The target is a DUF4154 domain-containing protein from Acinetobacter.

Target sequence: MLSQLATAGYTHNPYSLTLAILSYTKWNSQKPLFCVLEDRDVALVFQQEIQHKKYSFNVKSISERDLNNNSCDIIFFSQNISFAQQNNIIKNSFRPFMLSFTMNSTECEGLIIFCLYKRKDQYTFNLNLDSLSRSKLHIDPRVLLLAKNMEGI

Starting minibinder: MSEEVLKLVEEAVEELVSKSKVDPRVINKFFARLAKKGLGEEEIREVANEFKLRVRRKGEELGKSEETTEFLAGLLDVLEEELQ

A model of the two together, with the target as the first chain:
């Protein structure tokens, strides 16, 4: 029987899955800045999940223009920005130790590190290893077990 | 280690190292197939060591970054815990 810690509930909610992935990352900040690109509704969902599960992230919705005025530790792209534009934004705003997510691509062939997608009514992801390597972030490989056993809840 | 187990390792290493992205389903399938072999602690350790060696060798052969290669090689710490 698989561990509840490895498979619990994350696959029905892409925002819960994102926050679980973040917990496998080694953060230098006690309260990393979580920037949601131009989507206040998604930022509110993350804020509620973070408070409910007592994660230590500071979340806000931010415009592309304001990226240069903020030191985002995490960038999340919802479905309102095309994958091509998301990659351009990362290319133009790249900093080491910045983790990136998108909901819009199974391909994950660009500059974004985690690409969430839905398969058979459950969320999973692809991890872009070249993008991760460029970020210099340290992520526990156990993150790859999060999408295991989608029936465990 | 058996020829069947070595083949599973070869297939997993080839698929994981040759691509720039990782689909967790590849990892989960590999672990599940290994778990069905009923391996003992010593055999699991042999598999883990063989996987790490092959990942590093294949990564060097294909010119993968050290960061990518070591991330993939580190999956075997997870393998030992998962199969015990």
């Amino acid at each position: 029987m698989l561990s509840q810690l490895a498979t619990a509930g994350y696959t029905h909610n892409p925002y819960s899955l994102t926050l679980a992935i973040l917990s496998y990352t080694k953060w230098n900040s006690q309260k990393p800045l979580f920037c949601v690109l131009e989507d206040r509704d998604v930022a509110l969902v993350f804020q509620q999940e973070i408070q409910h599960k007592k994660y230590s992230f500071n979340v806000k919705s931010i415009s592309e223009r304001d990226l240069n005025n903020n030191s985002c530790d995490i960038i999340f792209f919802s479905q309102n920005i095309s994958f091509a534009q998301q990659n351009n934004i990362i290319k133009n705003s790249f900093r080491p130790f910045m983790l990136s997510f998108t909901m819009n691509s199974t391909e994950c062939e660009g500059l974004i590190i985690f690409c969430l997608y839905k398969r058979k009514d459950q969320y999973t992801f692809n991890l872009n290893l070249d993008s991760l390597s460029r970020s210099k972030l340290h992520i526990d490989p156990r993150v790859l077990l999060l999408a295991k056993n989608m029936e465990g809840i | 280690m058996s020829e069947e187990v070595l083949k599973l390792v070869e297939e997993a290493v080839e698929e994981l190292v040759s691509k720039s992205k990782v689909d967790p389903r590849v990892i989960n399938k590999f672990f599940a197939r290994l778990a069905k072999k009923g391996l003992g602690e010593e055999e699991i350790r042999e598999v883990a060591n063989e996987f790490k060696l092959r990942v590093r060798r294949k990564g060097e052969e294909l010119g993968k970054s050290e960061e990518t290669t070591e991330f993939l090689a580190g999956l075997l710490d997870v393998l030992e815990e998962e199969l015990q």

All structures and binding effects here were computed, not measured, and could be mistaken.

## Round 1

With Lys21Glu + Phe31Glu + Leu75Met, predicted binding deteriorated sharply relative to the starting design, which remained the lead. The binder's loop residue Lys21 had formed a salt bridge with target Glu109, which a glutamate could not replace. On helix 2, Glu31 gave up the phenylalanine's packing on target Leu145, and on helix 4, Met75 kept target Leu144 but lost Pro141. Shedding both hydrophobic contact and a charge pair probably added up.

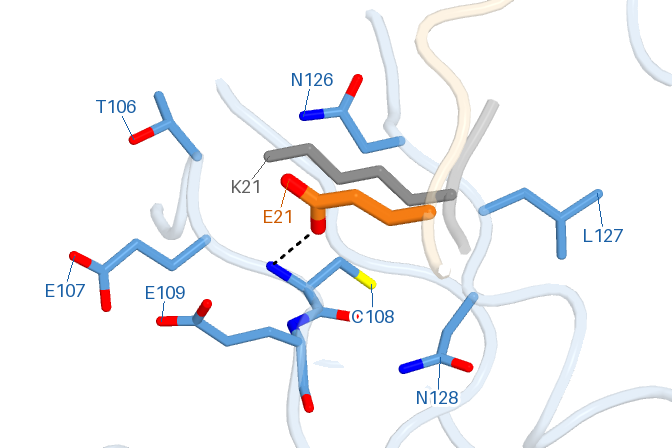
Lys21Glu near target Glu107, Cys108 and Glu109, with the old side chain gray, the new one orange and target residues blue. In every panel, a dashed line is a polar contact in that particular model; the discussion ignores those that don't recur across predictions.

## Round 2

The prediction for Val22Ser + Phe31Tyr + Leu72Tyr was a large loss. The variant could not be placed reliably on the target, so its contacts were unknown. Binder Val22 had lain against target Leu129 and Leu144, Phe31 against Leu145, and Leu72 against Leu129. Each swap brought a hydroxyl to a leucine surface, plausibly a poor match.

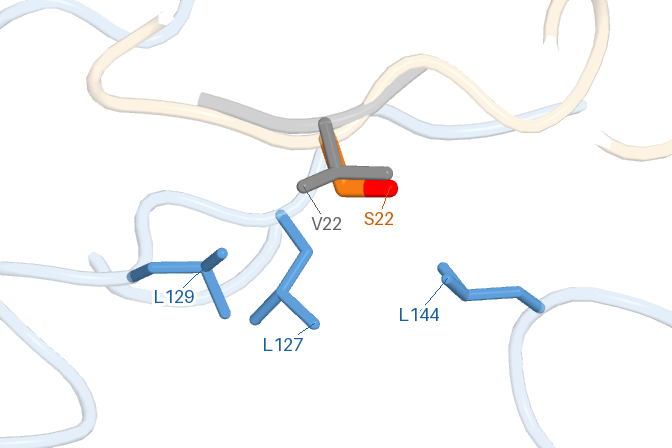
Val22Ser with target Leu127, Leu129 and Leu144.

## Round 3

Once Arg25Glu + Ile27Val + Glu41Lys was made, the binder was predicted to bind better, and this became the current lead. Arg25, on binder helix 2, had sat beside target Arg119, positive against positive, and glutamate turned that repulsion into a salt bridge. This seemed the likeliest source of the gain, though it was not tested alone. Val27 still touched target Leu144, and position 41 had no lasting target contact either way.

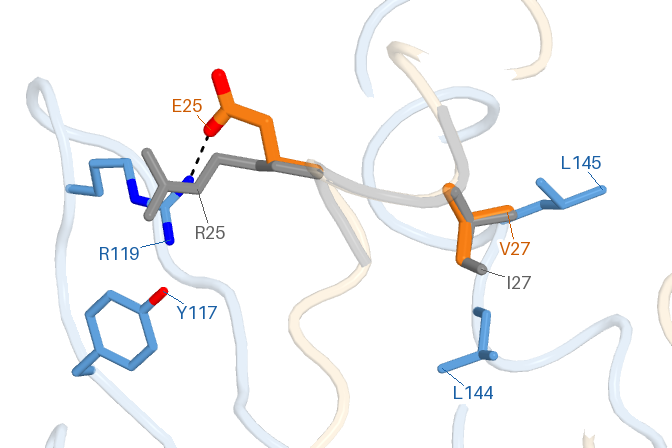
Arg25Glu and Ile27Val with target Tyr117, Arg119, Leu144 and Leu145.

## Round 4

The modelled interaction with the target suffered badly in the Lys21Arg + Ser65Met + Leu75His variant. No trustworthy binding mode emerged. In the current lead, Lys21 paired with target Glu109, Ser65 hydrogen-bonded to target Ser133, and Leu75 rested on target Leu144. A polar histidine against that leucine was a reasonable suspect, but the swaps could not be separated.

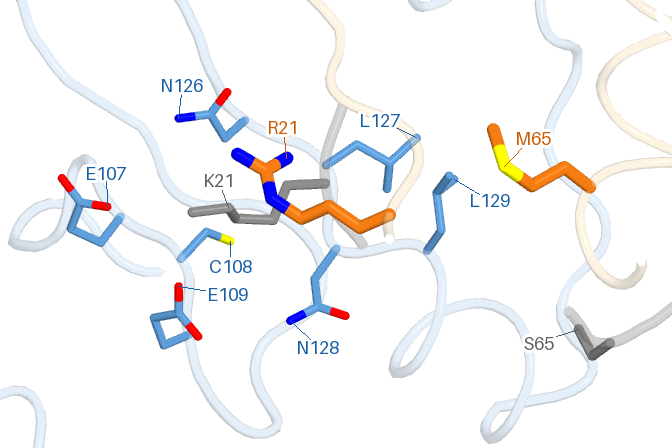
Lys21Arg and Ser65Met, overlaid on the earlier design's pose, with target Glu109, Asn128 and Leu129.

## Round 5

The binder bearing Val22Gln + Pro24Asn + Glu25Arg was predicted to fall far short of the current lead. Arg25 again faced target Arg119, undoing the salt bridge. Gln22 kept the backbone bond to target Leu127 but put an amide among leucines. Asn24 replaced the proline's packing on target Leu144 with hydrogen bonds to Thr124 and nearby backbone. Such bonds must compete with water, which may be why they did not compensate.

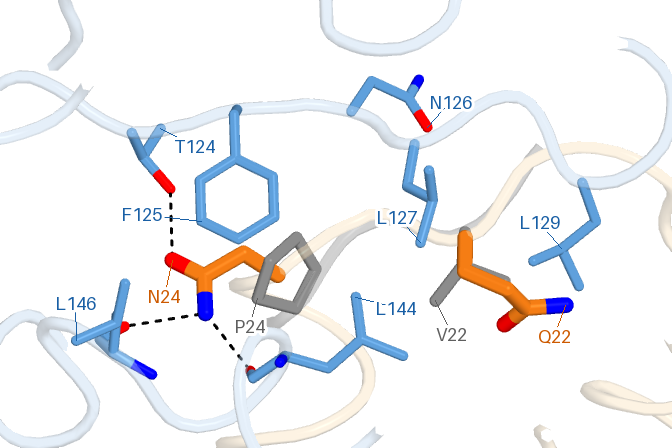
Val22Gln and Pro24Asn with target Thr124, Phe125, Leu127 and Leu144.

## Round 6

For Ser20Asp + Asp23Tyr + Pro24Gln + Leu72Val, computed binding dropped steeply relative to the current lead. Binder Asp20 kept its backbone bond to target Leu129 but brought a negative charge close to Asp130. Tyr23 traded a salt bridge with target Arg119 for a hydrogen bond to Glu107. Gln24 lost the proline's packing on target Phe125 and Leu144, and the shorter Val72 hardly reached target Leu129, so the hydrophobic contact thinned on both sides.

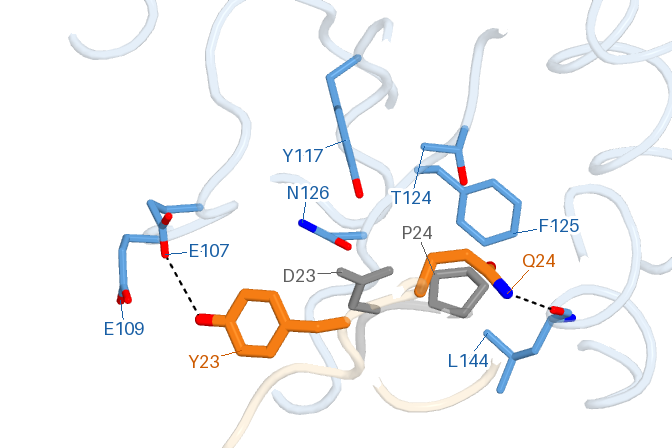
Pro24Gln and Asp23Tyr with target Glu107, Phe125, Asn126 and Leu144.

## Round 7

The predicted verdict on Lys21Ser + Ser65Val + Glu81Arg was essentially no change, so the current lead stood. Binder Ser21 lost the salt bridge to target Glu109 but hydrogen-bonded to the backbone of Glu107 and Cys108. Val65 gave up the bond to target Ser133, and Arg81 faced target Arg142 with like charge where there had been a salt bridge. Either these polar contacts mattered little, or new ones, including binder Thr68's bonds to target Asp130 and Ser133, offset them.

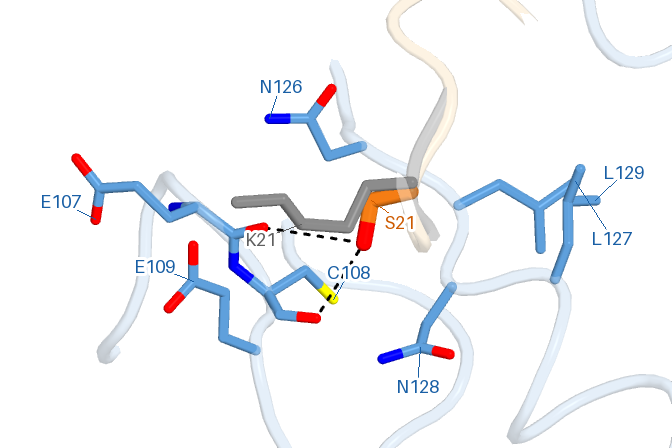
Lys21Ser with target Glu107, Cys108 and Glu109.

## Round 8

Given Ser20Phe + Lys21Pro + Asp23Glu, the binder was expected to bind worse. Phe20 lay against target Glu109, Asn128 and Asp130, a polar setting for an aromatic ring, and the backbone bond to Leu129 disappeared. Pro21 lost the pairing with target Glu109, while Glu23 preserved the one with Arg119. Proline restricts the backbone and lacks an amide hydrogen, so it may have disturbed the loop's fit along the target.

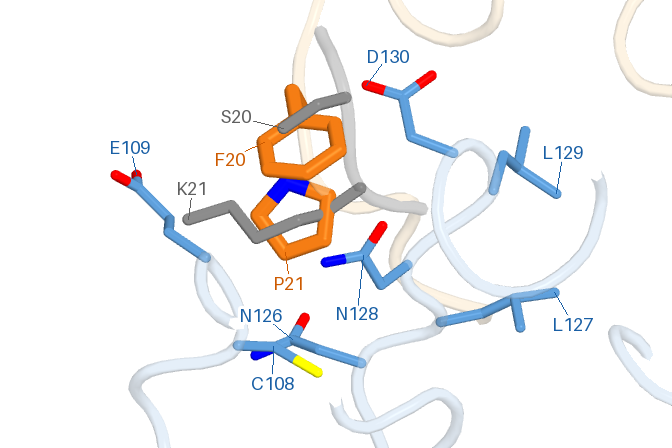
Lys21Pro and Ser20Phe with target Glu109, Asn128, Leu129 and Asp130.

## Round 9

The predicted interaction benefited from Phe30Tyr + Ala32Ser + Arg54Lys + Leu79Ala, and all were carried forward in the new lead. Binder Ser32 only grazed target Asn149, Met150 and Ile153, and the other positions had no persistent target contact before or after. Elsewhere, binder Lys21 gained packing on target Asn128 while losing its bond to the Glu107 backbone, and Val22 settled against target Leu127. The contacts did not clearly explain the gain.

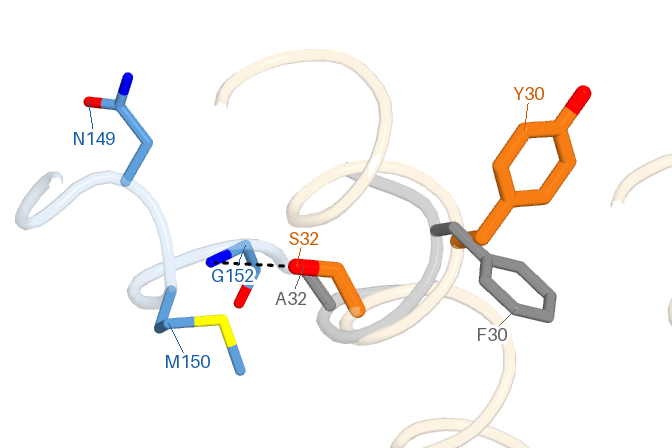
Ala32Ser and Phe30Tyr with target Asn149, Met150 and Gly152.

## Round 10

The binder carrying Ser20Gly + Asp23Pro + Phe71Tyr + Leu75Tyr greatly underperformed the current lead in the prediction. On helix 4, Phe71 had nestled among target Leu127, Leu129, Leu132, Ile139, Pro141 and Leu144. Tyrosine hydrogen-bonded to the Ile139 backbone but no longer packed on that residue or Leu144, and Tyr75 lost target Pro141. Gly20 kept its backbone bond, while Pro23 lost a hydrogen bond to target Tyr117. Binder Pro24 and Val27 also left target Leu144, suggesting the larger rings had unseated the hydrophobic cluster.

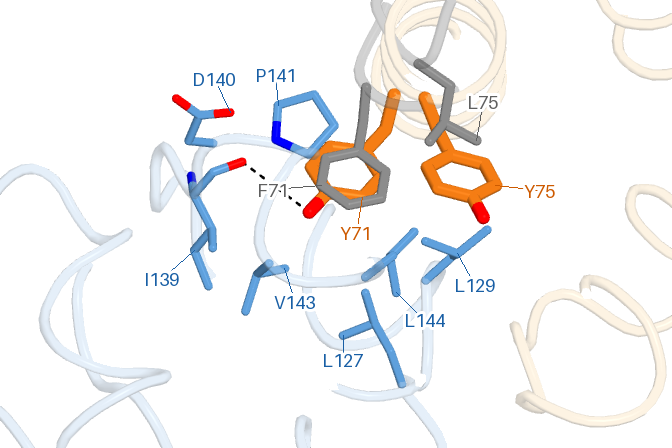
Phe71Tyr and Leu75Tyr with target Leu127, Ile139, Pro141 and Leu144.

## Round 11

With Val22Ile + Pro24Leu + Ser32Asp, modelled binding deteriorated severely against the current lead. Locally, much looked favorable: binder Leu24 reached target Leu146 and Ala147 as well as Phe125 and Leu144, and Asp32 formed a salt bridge with target Lys148. However, Ile22 lost side-chain contact with target Leu127, and binder helix 4 lost bonds to target Ser133 and Leu129 and some packing on Pro141. Extra bulk, or losing the rigid proline at the start of helix 2, may have spoiled the wider fit.

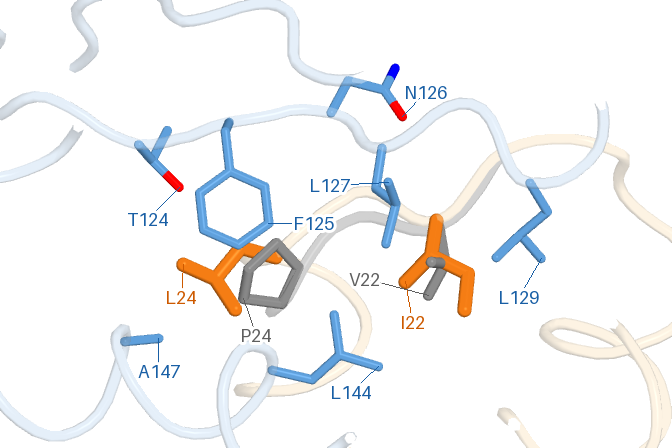
Val22Ile and Pro24Leu with target Phe125, Leu127, Leu144 and Ala147.

## Round 12

The computed call for Lys21Pro + Val22Ser + Pro24Lys + Asn28Glu was a heavy loss. Binder Ser22 lost both the valine's leucine packing and its backbone bond to target Leu127, and Ser20's bond to target Leu129 went too. Pro21 dropped the salt bridge to target Glu109. Lys24 bonded to the backbone of target Leu144 and Leu146, and Glu28 paired with target Arg119, but these apparently could not replace the loop's backbone anchors.

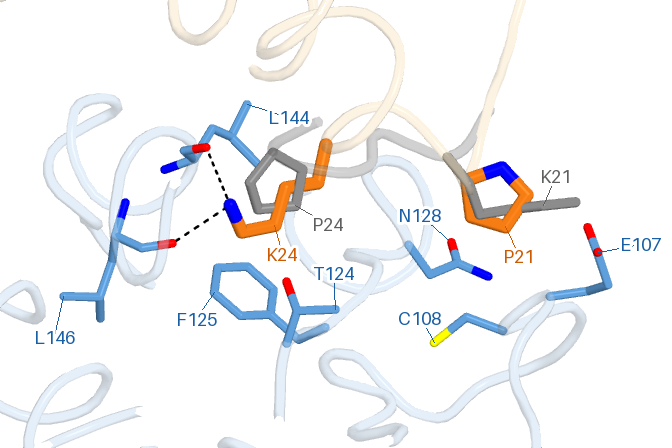
Lys21Pro and Pro24Lys with target Cys108, Phe125, Asn128 and Leu144.

## Round 13

After Asp23Trp + Glu25Asp + Val27Met + Asn28Ser, the binder was predicted to bind less well. Trp23 lost the hydrogen bond to target Tyr117 and only brushed its surroundings. Asp25 kept the salt bridge with target Arg119 but sat near the like-charged Glu151. Met27 still touched target Leu144, while Ser28 lost even the asparagine's slight contacts. Binder Phe31, Phe71 and Leu75 each shed some hydrophobic packing, which may have mattered most.

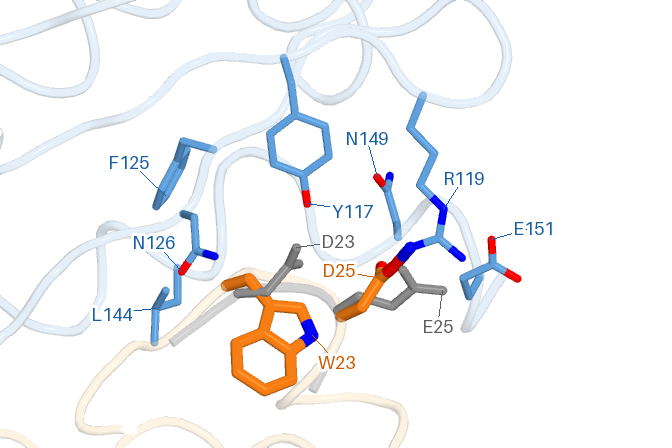
Asp23Trp and Glu25Asp with target Tyr117, Arg119 and Glu151.

## Round 14

The modelled interaction benefited in the Lys7Arg + Lys37Glu + Leu76Gly variant, which became the current lead. None of these binder positions held a stable target contact before or after. Binder Pro24 nevertheless gained packing on target Ala147, and Val78 on target Pro141 and Leu145. Glycine usually destabilizes a helix, so this was not an obvious gain. A small adjustment of helix 4 was conceivable, but the cause remained unclear.

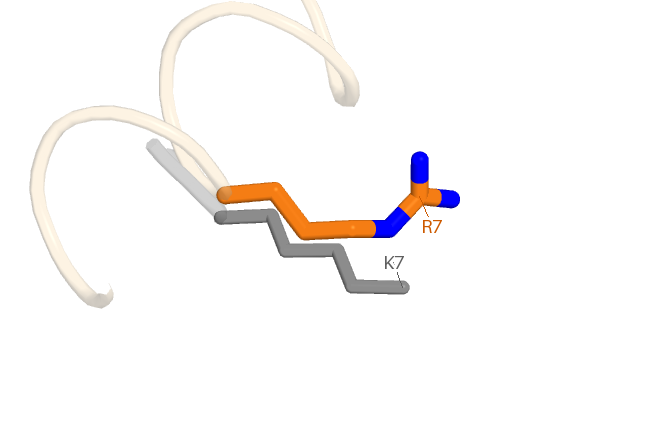
Lys7Arg, with no target residue near enough to be drawn.

## Round 15

The binder bearing Ser20Thr + Asp23Met + Glu67Thr + Gly74Ala was predicted to perform much like the current lead, and was not kept. Thr20 preserved the backbone bond to target Leu129, and Met23 exchanged a hydrogen bond to target Tyr117 for packing on it and Asn126. Thr67 still touched target Ser133 but lost the hydrogen bond to it and the salt bridge to Lys136. Ala74, like the glycine, just skimmed target Pro141. The lost polar contacts appeared to be replaceable.

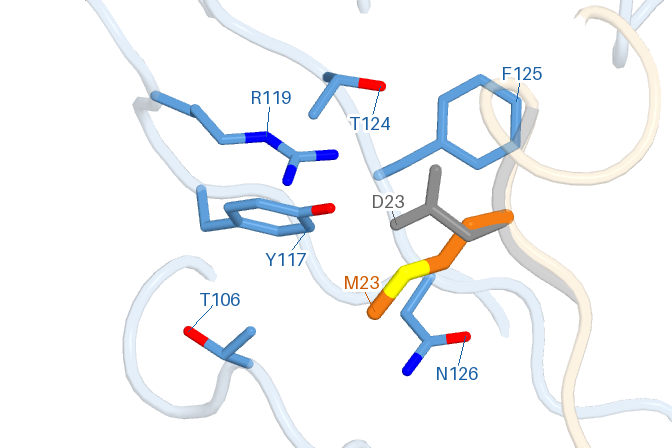
Asp23Met with target Tyr117, Arg119 and Asn126.

## Round 16

With Phe31Leu + Glu67Thr + Thr68Ile + Asp77Glu, predicted binding held roughly level, leaving the current lead in place. Binder Leu31 made only slight contact with target Leu145, and Thr67 again went without the salt bridge to target Lys136. Ile68 lost a hydrogen bond to the target Leu129 backbone but packed on that residue and Ser133, possibly an even trade. Position 77 stayed clear of the target.

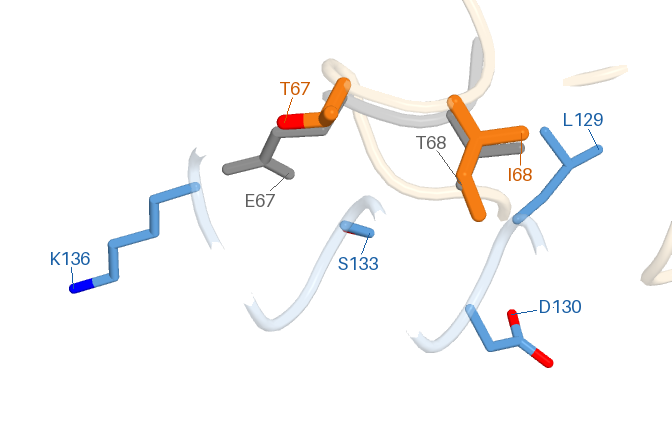
Thr68Ile and Glu67Thr with target Leu129, Ser133 and Lys136.

## Round 17

The prediction for Lys19Val + Ser20Trp + Leu75Trp was a major loss. Binder Val19 gave up only a glancing contact with target Leu129, while Trp20 kept its backbone bond and added packing there. Trp75 lost target Pro141 and reached Leu145 instead. Binder Lys21 and Val22 stopped packing on target Leu127, and Val27 on Leu144, as though the bulky rings had crowded out the existing fit.

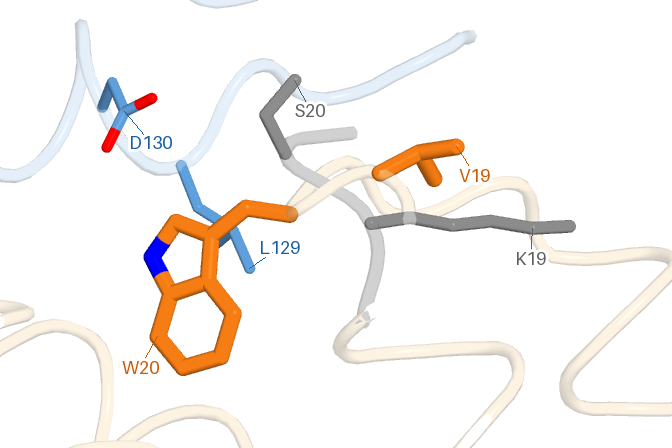
Ser20Trp and Lys19Val with target Leu129 and Asp130.

## Round 18

When Asp23Phe + Val27Thr + Glu81Ile was introduced, the binder was expected to bind far worse. Its pose shifted and the loop slipped by a residue: Phe23 took over Val22's role at target Leu127, Leu129 and Leu144, and Lys21 replaced Ser20 opposite target Leu129. The more polar Thr27 left target Leu144, and Ile81 touched target Arg142 without a salt bridge. The phenylalanine may have drawn the loop out of register by competing for the leucine patch.

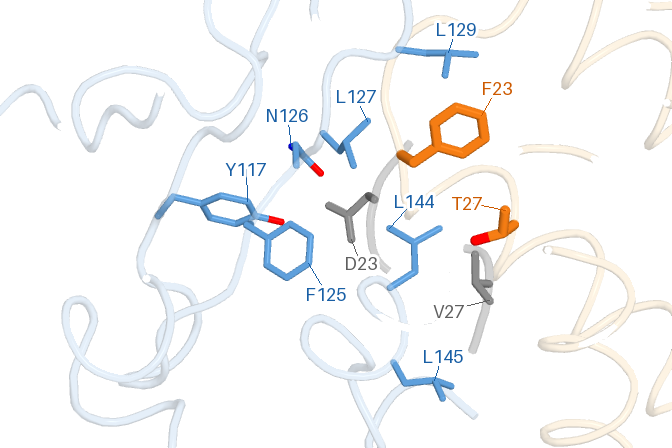
Asp23Phe and Val27Thr with target Leu127, Leu129 and Leu144.

## Round 19

The computed interaction suffered greatly with Lys36Arg + Leu72Trp + Val78Thr + Glu82Arg. Binder Thr78 kept target Arg142 but lost the valine's packing on Pro141 and Leu145. Trp72 still touched target Leu129, Arg82 still touched target Leu145, and position 36 made no regular contact. Binder Thr68 and Asp23 lost their hydrogen bonds to the target. Added bulk at 72, polarity at 78 and positive charge on the helix facing target Arg142 were all plausible causes.

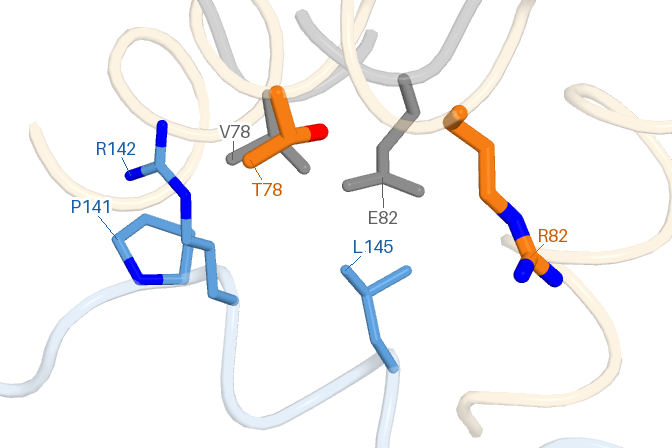
Val78Thr and Glu82Arg with target Pro141, Arg142 and Leu145.

## What the predictions favor

The best design came from round 14 and combined the swaps of rounds 3, 9 and 14. It was predicted to bind far better than the start, with a confidently modelled interface.

Final sequence: MSEEVLRLVEEAVEELVSKSKVDPEVVNKYFSRLAKEGLGKEEIREVANEFKLKVRRKGEELGKSEETTEFLAGLGDVAEEELQ

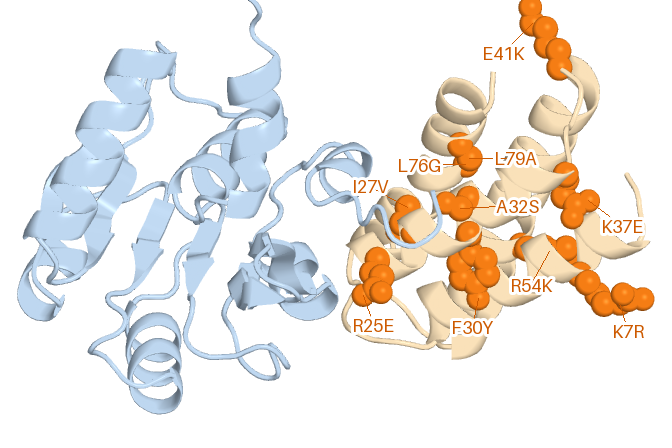
The final complex, with the target pale blue, the binder pale orange and side chains that differ from the start as orange spheres.

The predictions favored a binder loop held in register by backbone bonds from position 20 to target Leu129 and from 22 to target Leu127. Serine or threonine suited 20, and lysine or serine suited 21. Beside the loop, the target's hydrophobic patch, from Phe125, Leu127 and Leu129 to Pro141, Leu144 and Leu145, wanted closely fitted nonpolar side chains: binder Val22, Pro24, Val27, Phe71, Leu72, Leu75 and Val78, with phenylalanine or leucine at 31. Every variant that altered 22, 24, 72 or 75 was predicted to be far worse, although swaps always came in groups.

At the rim, the predictions favored glutamate at binder position 25, opposite target Arg119, while the polar contacts at 23, 65, 67, 68 and 81 proved more negotiable. They argued against arginine at 25, added proline in the loop, aromatic rings at 20 or 23, and extra bulk or polarity against the hydrophobic patch, even where a new hydrogen bond came with it.